Designing an antibody against a DUF2835 domain-containing protein

Our target is a small DUF2835 domain-containing protein from Gammaproteobacteria, and the sequence we use may be just one domain of it. The site is formed mostly by two helical stretches and the loops that follow them. Our binder is an antibody Fv.

The target sequence: MIFHFSLSIDYQTFLHHYHGQARQILVWSEEGKRLSLPAARFRTFLLHNGVNGRFRLEINAQNSIVSLQRC

The starting design: VH: QVQLQESGPGLVEPSGTLSLTCAVSGGSVSSSYAWTWVRQTPGTGLEWIGEIEGGSGWIYNPSLKSRVTISVDKSKNQFSLKLSSVIAADTAAYYCARLNQDSESIDYWGQGTLVTVSS VL: DIQMTQSPSSLSASVGDRVSITCRASQNINNYLNWYQQKPGKAPKLLINAASNLQSGVPSRVSGSGSGTDFTLTISSLQSEDFATYYCQQYDGLLLTFGQGTKVEIK

The two are predicted to dock like this:
């Protein structure tokens, strides 16, 4: 399954999720799904202004992440 | 079984650019893993250089500042390291490796390649 | 930067000995710690993730424990293939950092 969503999370807010007890970020997909994703999966997208952009997520039948890309 | 193999020049002149390539077999650089470079010296031990995910996301060690570029070539199933403006302290064994983003651990390593910065 | 300090820097042991290696973080890292083994001339090999989760193919004599700032790698009955250098590595911070290593040598 493929989902698309946008993030606009400043640097300090991202660090709060990254170090949080659950270590998760909640997103709303353009397809109308609410997704809980590991914050660590966005670590490579972190810039000085935070995690920003539109993302393409692919998951398999077991709900494991196959790919996560900025698009 | 995923296998990683470093290649590139073993000798680089000071102020030049260190350039290495990692060939990935038994897996895809386009997968959900991150592709990582780590270096090792007897004096500084193991040092994480940075990583890239699928060519769209990356993070670098700020101790290397803006000298690092990691890239993916999906058509060749390879990823690469460039380190510019090298100095003697950049002499090290360089490993390419795979970071499993779910376990947040480096689960496969290349055999390493020694790069010497001649002075 | 989260600094990781291992002790001892080296130790000598015999086959059959129980060996313990400690790793201390400069701040609380919860259980976000990995252990690696490296033999001379070889790349590191992942042994343990998340402080205590043993990797597939790693013998059960190897175990990890601890949380917060203090972590221990234990080999309950040392075998000849266990003579190597061991590294801890934290991933609580955005920057991945390693301990300086502990060399386990044959006595």
């Amino acid at each position: 399954m493929i989902f698309h969503f946008s993030l606009s999370i400043d640097y300090q807010t991202f660090l709060h999720h990254y170090h949080g007890q659950a270590r998760q970020i909640l997103v709303w997909s353009e397809e109308g799904k609410r997704l809980s994703l590991p914050a660590a999966r966005f670590r490579t997208f972190l810039l000085h202004n935070g995690v920003n952009g539109r993302f393409r997520l692919e998951i398999n039948a077991q709900n494991s992440i196959v790919s996560l890309q900025r698009c | 079984q995923v296998q990683l193999q470093e290649s590139g020049p073993g000798l680089v002149e000071p102020s030049g650019t260190l350039s290495l390539t990692c060939a990935v077999s038994g897996g895809s650089v386009s997968s959900s893993y991150a592709w990582t470079w780590v270096r090792q010296t007897p004096g500084t031990g193991l040092e994480w250089i940075g990583e890239i995910e699928g060519g769209s996301g990356w993070i670098y060690n700020p101790s290397l500042k803006s000298r690092v570029t990691i890239s993916v070539d999906k058509s060749k199933n390879q990823f690469s390291l460039k380190l510019s403006s090298v100095i003697a302290a950049d002499t090290a064994a360089y490993y390419c490796a795979r970071l499993n983003q779910d376990s947040e651990s480096i689960d496969y390593w290349g055999q390493g390649t020694l790069v010497t910065v001649s002075s | 930067d989260i600094q990781m300090t291992q002790s001892p820097s080296s130790l000598s042991a015999s086959v059959g000995d129980r060996v313990s290696i400690t790793c201390r973080a400069s701040q609380n890292i919860n259980n976000y710690l990995n252990w690696y083994q490296q033999k001379p001339g070889k790349a590191p090999k992942l042994l343990i993730n998340a402080a205590s989760n043993l990797q597939s193919g790693v013998p059960s004599r190897v175990s990890g424990s601890g949380s917060g700032t203090d972590f221990t790698l234990t080999i309950s009955s040392l075998q000849s293939e266990d003579f190597a250098t061991y590294y801890c590595q934290q991933y609580d911070g955005l920057l991945l950092t390693f301990g300086q290593g502990t060399k386990v040598e044959i006595k």

Numbering runs sequentially along each chain, rather than following an antibody scheme. Binder residues are labelled heavy or light; all others belong to the target. The structures and binding effects here may be plausible, but they are computed, not measured.

At the start, heavy Glu51, Asp102 and Glu104 form salt bridges with Arg43, Arg41 and Arg23, respectively. Heavy CDR-H2 lies along Thr44, and light Leu94 sits among Leu15, Tyr18, Arg43 and Leu46. Each candidate is made from, and compared with, the best design so far, which we call the template.

We begin with heavy E53M, light Y91D and light L96W, and the predicted effect is negative. In the template, heavy Glu53 hydrogen-bonds to Thr44, the backbone of light Tyr91 bonds to Arg23, and light Leu96 rests against Arg43. The candidate cannot be placed reliably on the target, so we have no new contacts to read and cannot blame any one mutation.

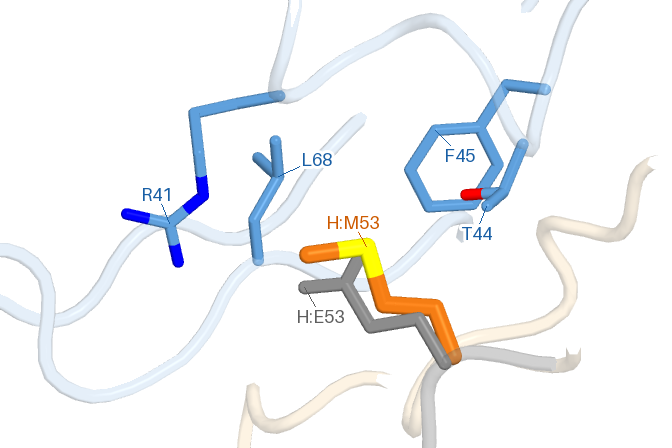
Heavy E53M, overlaid on the template's pose near Arg41, Thr44, Phe45 and Leu68, with the old side chain gray, the new one orange and target residues blue. Dashes in these pictures mark polar contacts in a single prediction; some don't hold up in repeat predictions, and the text doesn't count them.

Next comes heavy E104V with light L96I, which underperforms in silico. Valine in CDR-H3 cannot keep the glutamate's salt bridge to Arg23, while isoleucine reshapes the CDR-L3 side chain touching Arg43. Lost charge pairing is a reasonable suspect, but the binding geometry is uncertain and two things have changed.

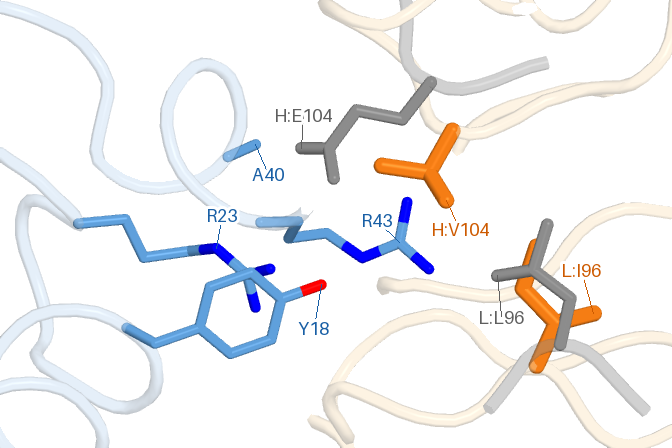
Heavy E104V and light L96I, with Tyr18, Arg23, Ala40 and Arg43.

Heavy E104W, on its own, gives a predicted loss. A large neutral ring replaces the acid that pairs with Arg23 and touches Ala40, and again no dependable pose emerges. This time the position is isolated, though either the missing charge or the added bulk could be responsible.

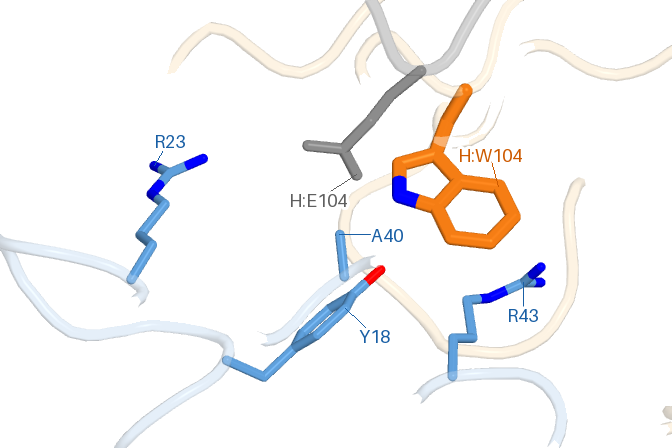
Heavy E104W beside Tyr18, Arg23, Ala40 and Arg43.

With heavy S31N, the prediction is essentially unchanged. Serine and asparagine at this CDR-H1 position both only graze Val66, so there is probably little to win or lose. We keep the starting template.

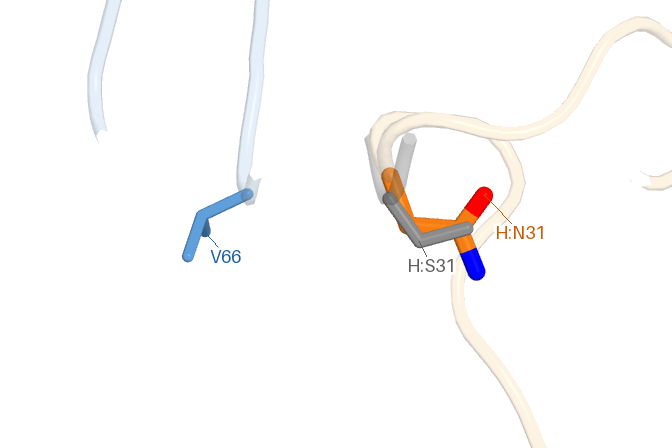
Heavy S31N next to Val66.

Now take heavy E51D, heavy E104L and light L94S, whose predicted effect is negative. Aspartate shortens the acid reaching for Arg43, leucine removes the charge facing Arg23, and serine gives up most of the hydrocarbon lying against Leu15, Tyr18 and Leu46. Any of these could hurt, and without a trustworthy pose we cannot separate them.

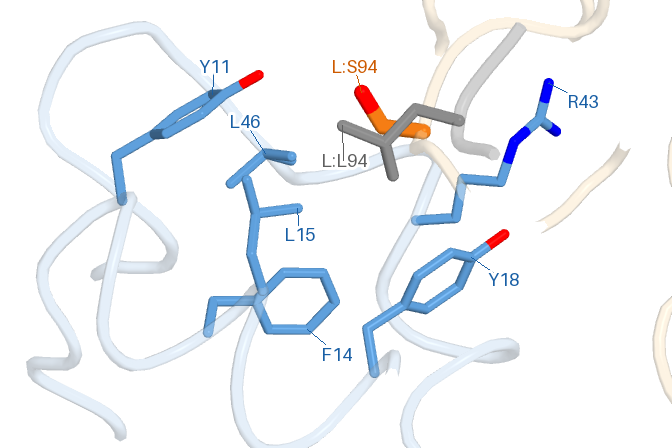
Light L94S among Tyr11, Phe14, Leu15, Tyr18, Arg43 and Leu46.

The combination of heavy S32N, light N30Y and light Y91H outperforms the template in silico. Heavy Ser32 bonded to Arg41 and Val66 through its backbone; the asparagine uses its side-chain amide to bond to Arg41 and the backbone of Ile65, while still touching Val66. Light Tyr30 lays a ring against Gln21, where the old asparagine had no lasting contact. Light His91 retains the backbone bond to Arg23, and heavy Glu51 stops touching Thr44. The new bonds and added surface may both help. All three mutations go into the template.

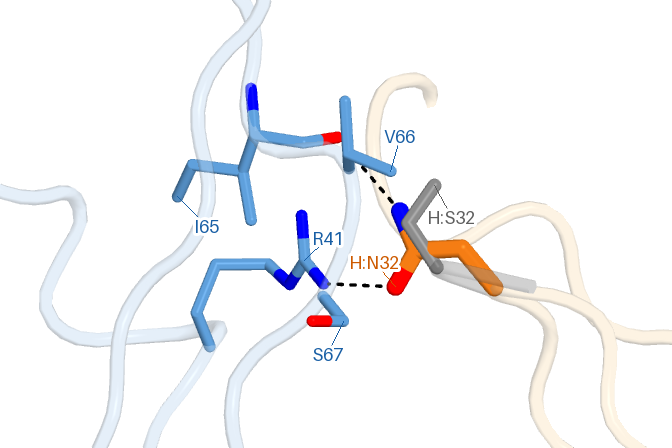
Heavy S32N with Arg41, Ile65, Val66 and Ser67.

Heavy E53G together with heavy Q101L brings a large predicted gain. Glycine gives up the glutamate's hydrogen bond and packing with Thr44. In CDR-H3, the glutamine touched only Arg41, whereas leucine lies against Arg41, Arg43 and Thr44. Remember that an arginine has a hydrocarbon stem beneath its charged tip, which makes a good partner for leucine.

The pose also shifts. Heavy Asn32 leaves Ile65 and Val66 and now bonds to Thr44 and to the backbone of Arg41, while heavy Glu51 packs against Arg43. One reading is that glycine makes room and leucine fills out the new fit, but neither is tested alone. We carry both forward.

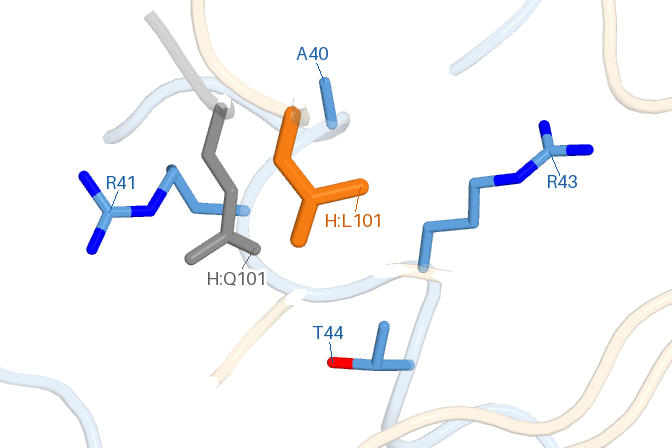
Heavy Q101L with Ala40, Arg41, Arg43 and Thr44.

For heavy S56P, the result is a predicted loss. This CDR-H2 serine shared a backbone hydrogen bond with Thr44; proline, which has no amide hydrogen, leans on Phe45 instead. Heavy Gly55 and Asn32 lose their bonds to Thr44 as well. Heavy Trp58 picks up Leu47 and light His91 adds a bond to Arg23, but these apparently do not compensate for the disturbance around the threonine.

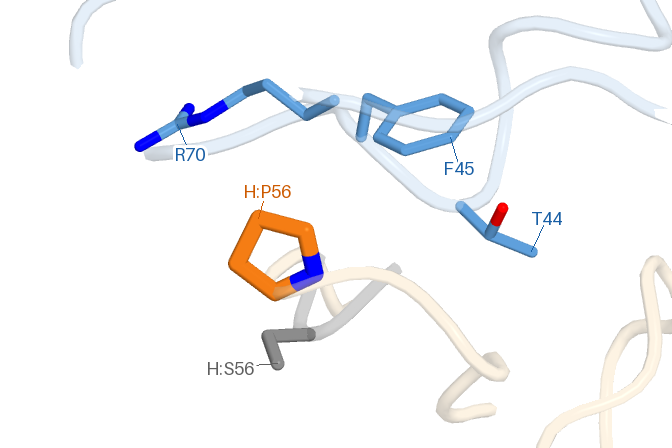
Heavy S56P near Thr44, Phe45 and Arg70.

Then we have light D92K, and the predicted effect is positive. This CDR-L3 aspartate made hydrogen bonds to His19 and the Gly20 backbone, plus a salt bridge to Arg23. Lysine gives those up, lying against His19 and bonding to Arg23 through its backbone. Nearby light-chain contacts with Gly20 and Tyr11 also disappear. The contacts do not readily explain the gain, although heavy Glu104 remains available to Arg23, so a second acid may be unnecessary. The lysine joins the template.

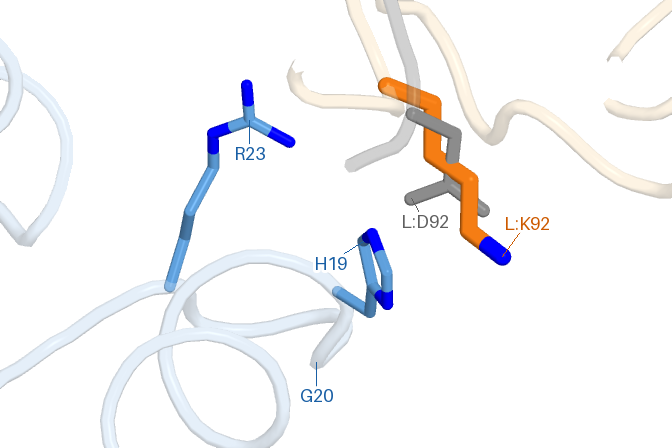
Light D92K with His19, Gly20 and Arg23.

Pairing heavy S31N with light N53T underperforms in silico. Neither the CDR-H1 position nor the CDR-L2 position holds a steady contact with the target, before or after. Heavy Asn32 does lose its bond to Thr44, which suggests an indirect effect, though how it arises is unclear.

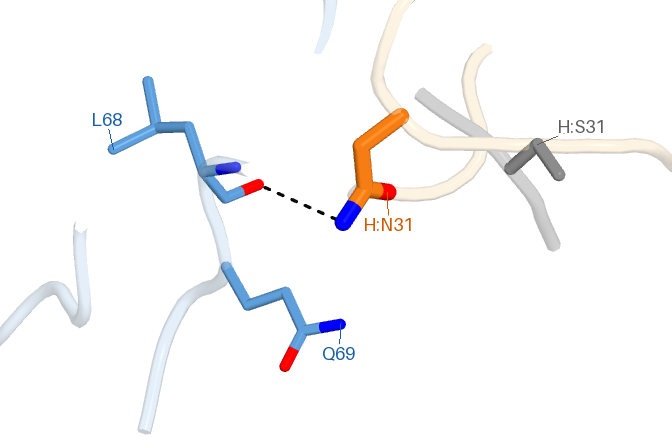
Heavy S31N, with Leu68 and Gln69.

Heavy D102Y with heavy E104K produces a large predicted loss. These CDR-H3 acids paired with Arg41 and Arg23. One becomes neutral and the other positive, and the model no longer settles on a convincing complex. Broken salt bridges and charge repulsion are the likely causes.

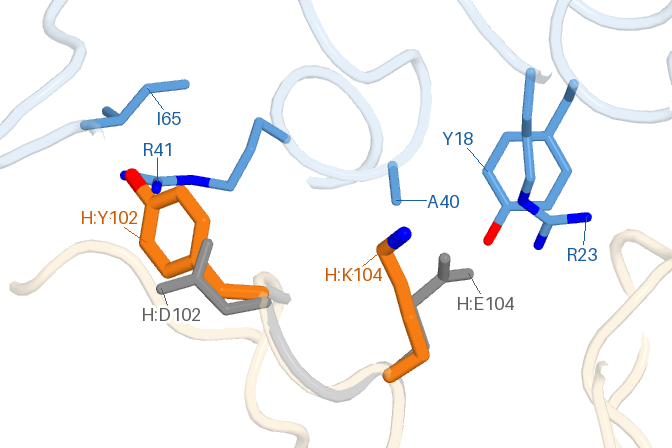
Heavy D102Y and E104K, overlaid on the template's pose with Tyr18, Arg23, Ala40, Arg41 and Ile65.

The single mutation heavy E104Y has a strongly negative predicted effect. Tyrosine touches Tyr18, Arg23 and Ala40, but it cannot reproduce the glutamate's salt bridge. Meanwhile heavy Leu101 trades Thr44 for Ala40, and light Leu94 loses Leu46. Together with the tryptophan result, this suggests that aromatic surface is a poor substitute for the charge here.

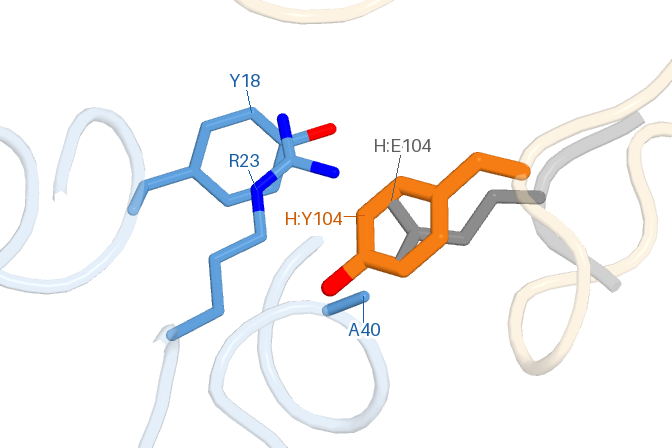
Heavy E104Y with Tyr18, Arg23 and Ala40.

Light N53T by itself is neutral in silico. Neither asparagine nor threonine engages the target, so this mutation alone does not account for the loss we saw when it accompanied heavy S31N. The template stays as it is.

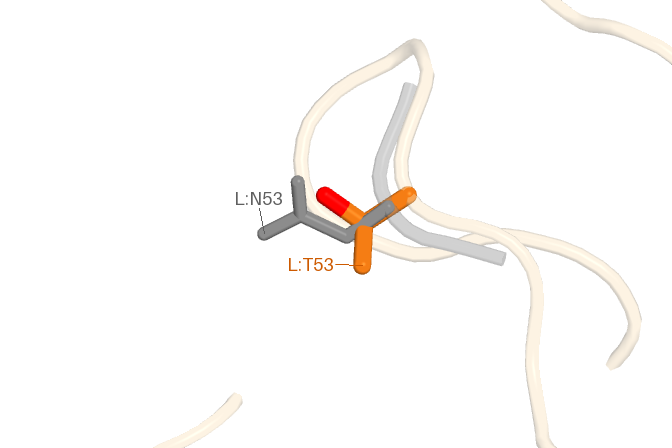
Light N53T, with no target residue close enough to draw.

Heavy S31N plus light L95H makes no appreciable predicted difference. Both positions stay without lasting target contacts, even though the light one directly follows Leu94 in CDR-L3. Being next to an interface residue need not make a position part of the interface. Neither mutation is kept.

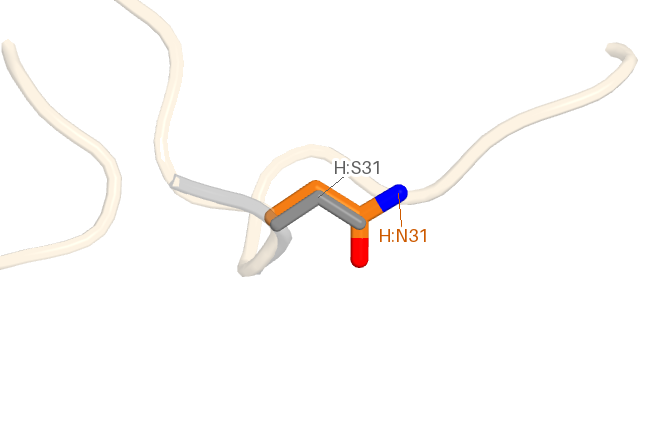
Heavy S31N, with no target residue within drawing range.

A candidate carrying heavy G53E, G57T and L101A underperforms by a wide margin in silico. The restored glutamate bonds to Thr44 again. Threonine replaces the glycine's backbone bond to Thr44 with a side-chain bond, and touches Phe45. Alanine keeps only Arg41 from the leucine's contacts. Heavy Asn32 loses Thr44, and heavy Trp58 and Ile59 both lose Leu46. Added side chains in CDR-H2 may hold the loop away while the alanine leaves a gap, but their shares cannot be separated.

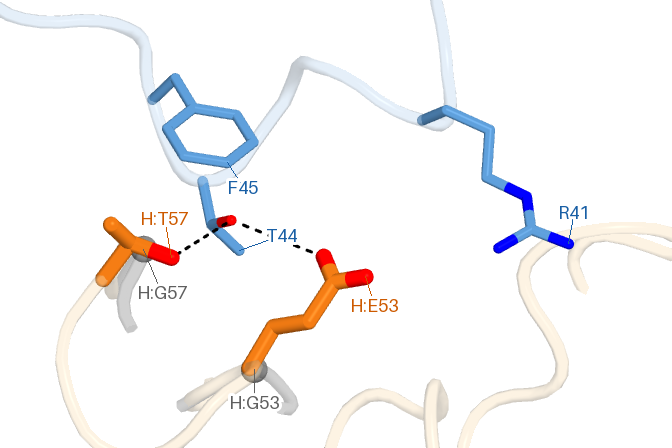
Heavy G57T and G53E, with the template overlaid on the candidate's pose, near Arg41, Thr44 and Phe45.

With heavy S31N, S56P and N100D, we get a predicted loss. Heavy positions 31 and 100 have no steady target contact in either form. Heavy Ser56, which in this template only brushes Thr44 and Leu47, becomes a proline against Phe45. Heavy Glu104 packs closer to Arg23, but the bond from heavy Asn32 to Thr44 goes, as do the contacts of heavy Trp58 and Ile59 with Leu46. Given its earlier result, the proline is the likeliest cause, perhaps by constraining the loop.

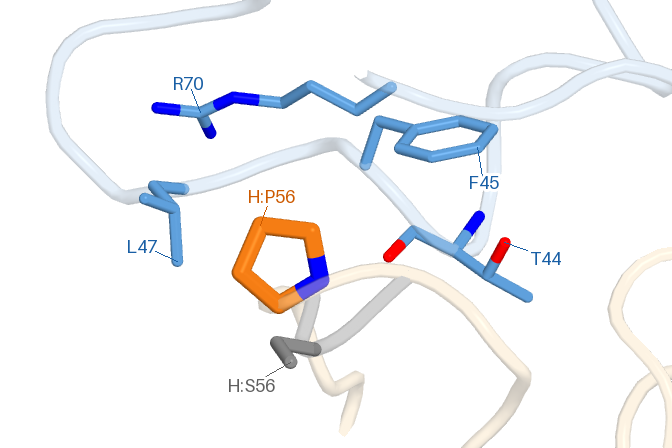
Heavy S56P with Thr44, Phe45, Leu47 and Arg70.

Heavy G55Y, heavy L101F and light Y32N together have a sharply negative predicted effect. The glycine sat lightly by Thr44, Phe45 and Arg70; tyrosine reaches to Ser67 and Gln69. Phenylalanine keeps Arg41 but misses Arg43 and Thr44. Light Asn32 still touches Arg23 but lacks the tyrosine's bond to the Gln21 backbone. Heavy Asn32 loses Thr44, heavy Ile59 loses Leu46, and the backbone bond of heavy Trp58 slips from Leu46 back to Thr44, as in the starting design. The added bulk may displace the heavy chain, though no single mutation is isolated.

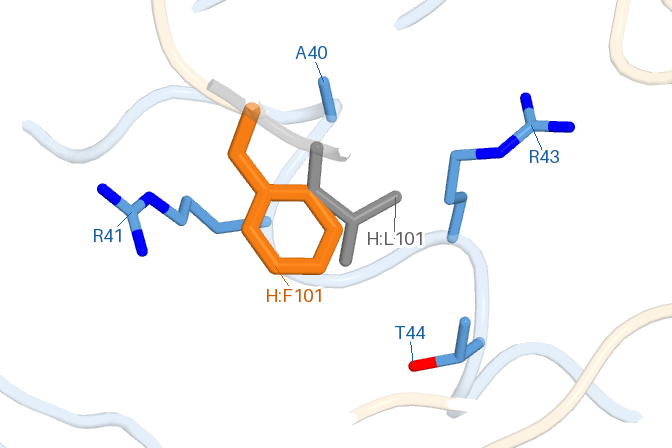
Heavy L101F with Ala40, Arg41, Arg43 and Thr44.

The best design overall is therefore the template reached with light D92K. It carries heavy S32N, E53G and Q101L, and light N30Y, Y91H and D92K. It far outperforms the starting design in silico, and its interface is modelled with confidence.

The final design: VH: QVQLQESGPGLVEPSGTLSLTCAVSGGSVSSNYAWTWVRQTPGTGLEWIGEIGGGSGWIYNPSLKSRVTISVDKSKNQFSLKLSSVIAADTAAYYCARLNLDSESIDYWGQGTLVTVSS VL: DIQMTQSPSSLSASVGDRVSITCRASQNIYNYLNWYQQKPGKAPKLLINAASNLQSGVPSRVSGSGSGTDFTLTISSLQSEDFATYYCQQHKGLLLTFGQGTKVEIK

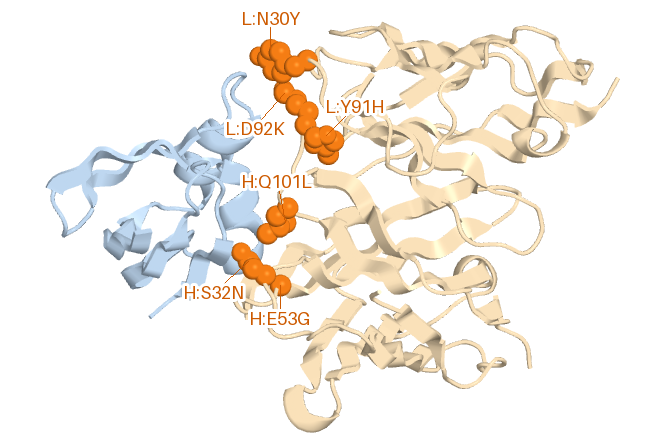
The whole final complex, with the target pale blue, the binder pale orange and the side chains that differ from the start as orange spheres.

So what does this target want? The predictions favor acids facing its arginines: heavy Glu104 for Arg23, heavy Asp102 for Arg41 and heavy Glu51 for Arg43. The evidence is firmest for heavy Glu104, since the other two are changed only in combinations. They also favor leucine-sized packing, with heavy Leu101 against Arg41, Arg43 and Thr44, and light Leu94 against Leu15, Tyr18 and Leu46.

Around Thr44, the favored arrangement is a hydrogen bond from heavy Asn32 and a glycine-rich CDR-H2, in which heavy Gly57 and Trp58 bond backbone to backbone with Thr44 and Leu46. On the light side, it is tyrosines at 30 and 32 by Gln21, and lysine rather than aspartate at 92 by His19. The predictions argue against proline at heavy 56, against aromatic rings in place of heavy Glu104, and against combinations that crowd CDR-H2 while resizing heavy Leu101.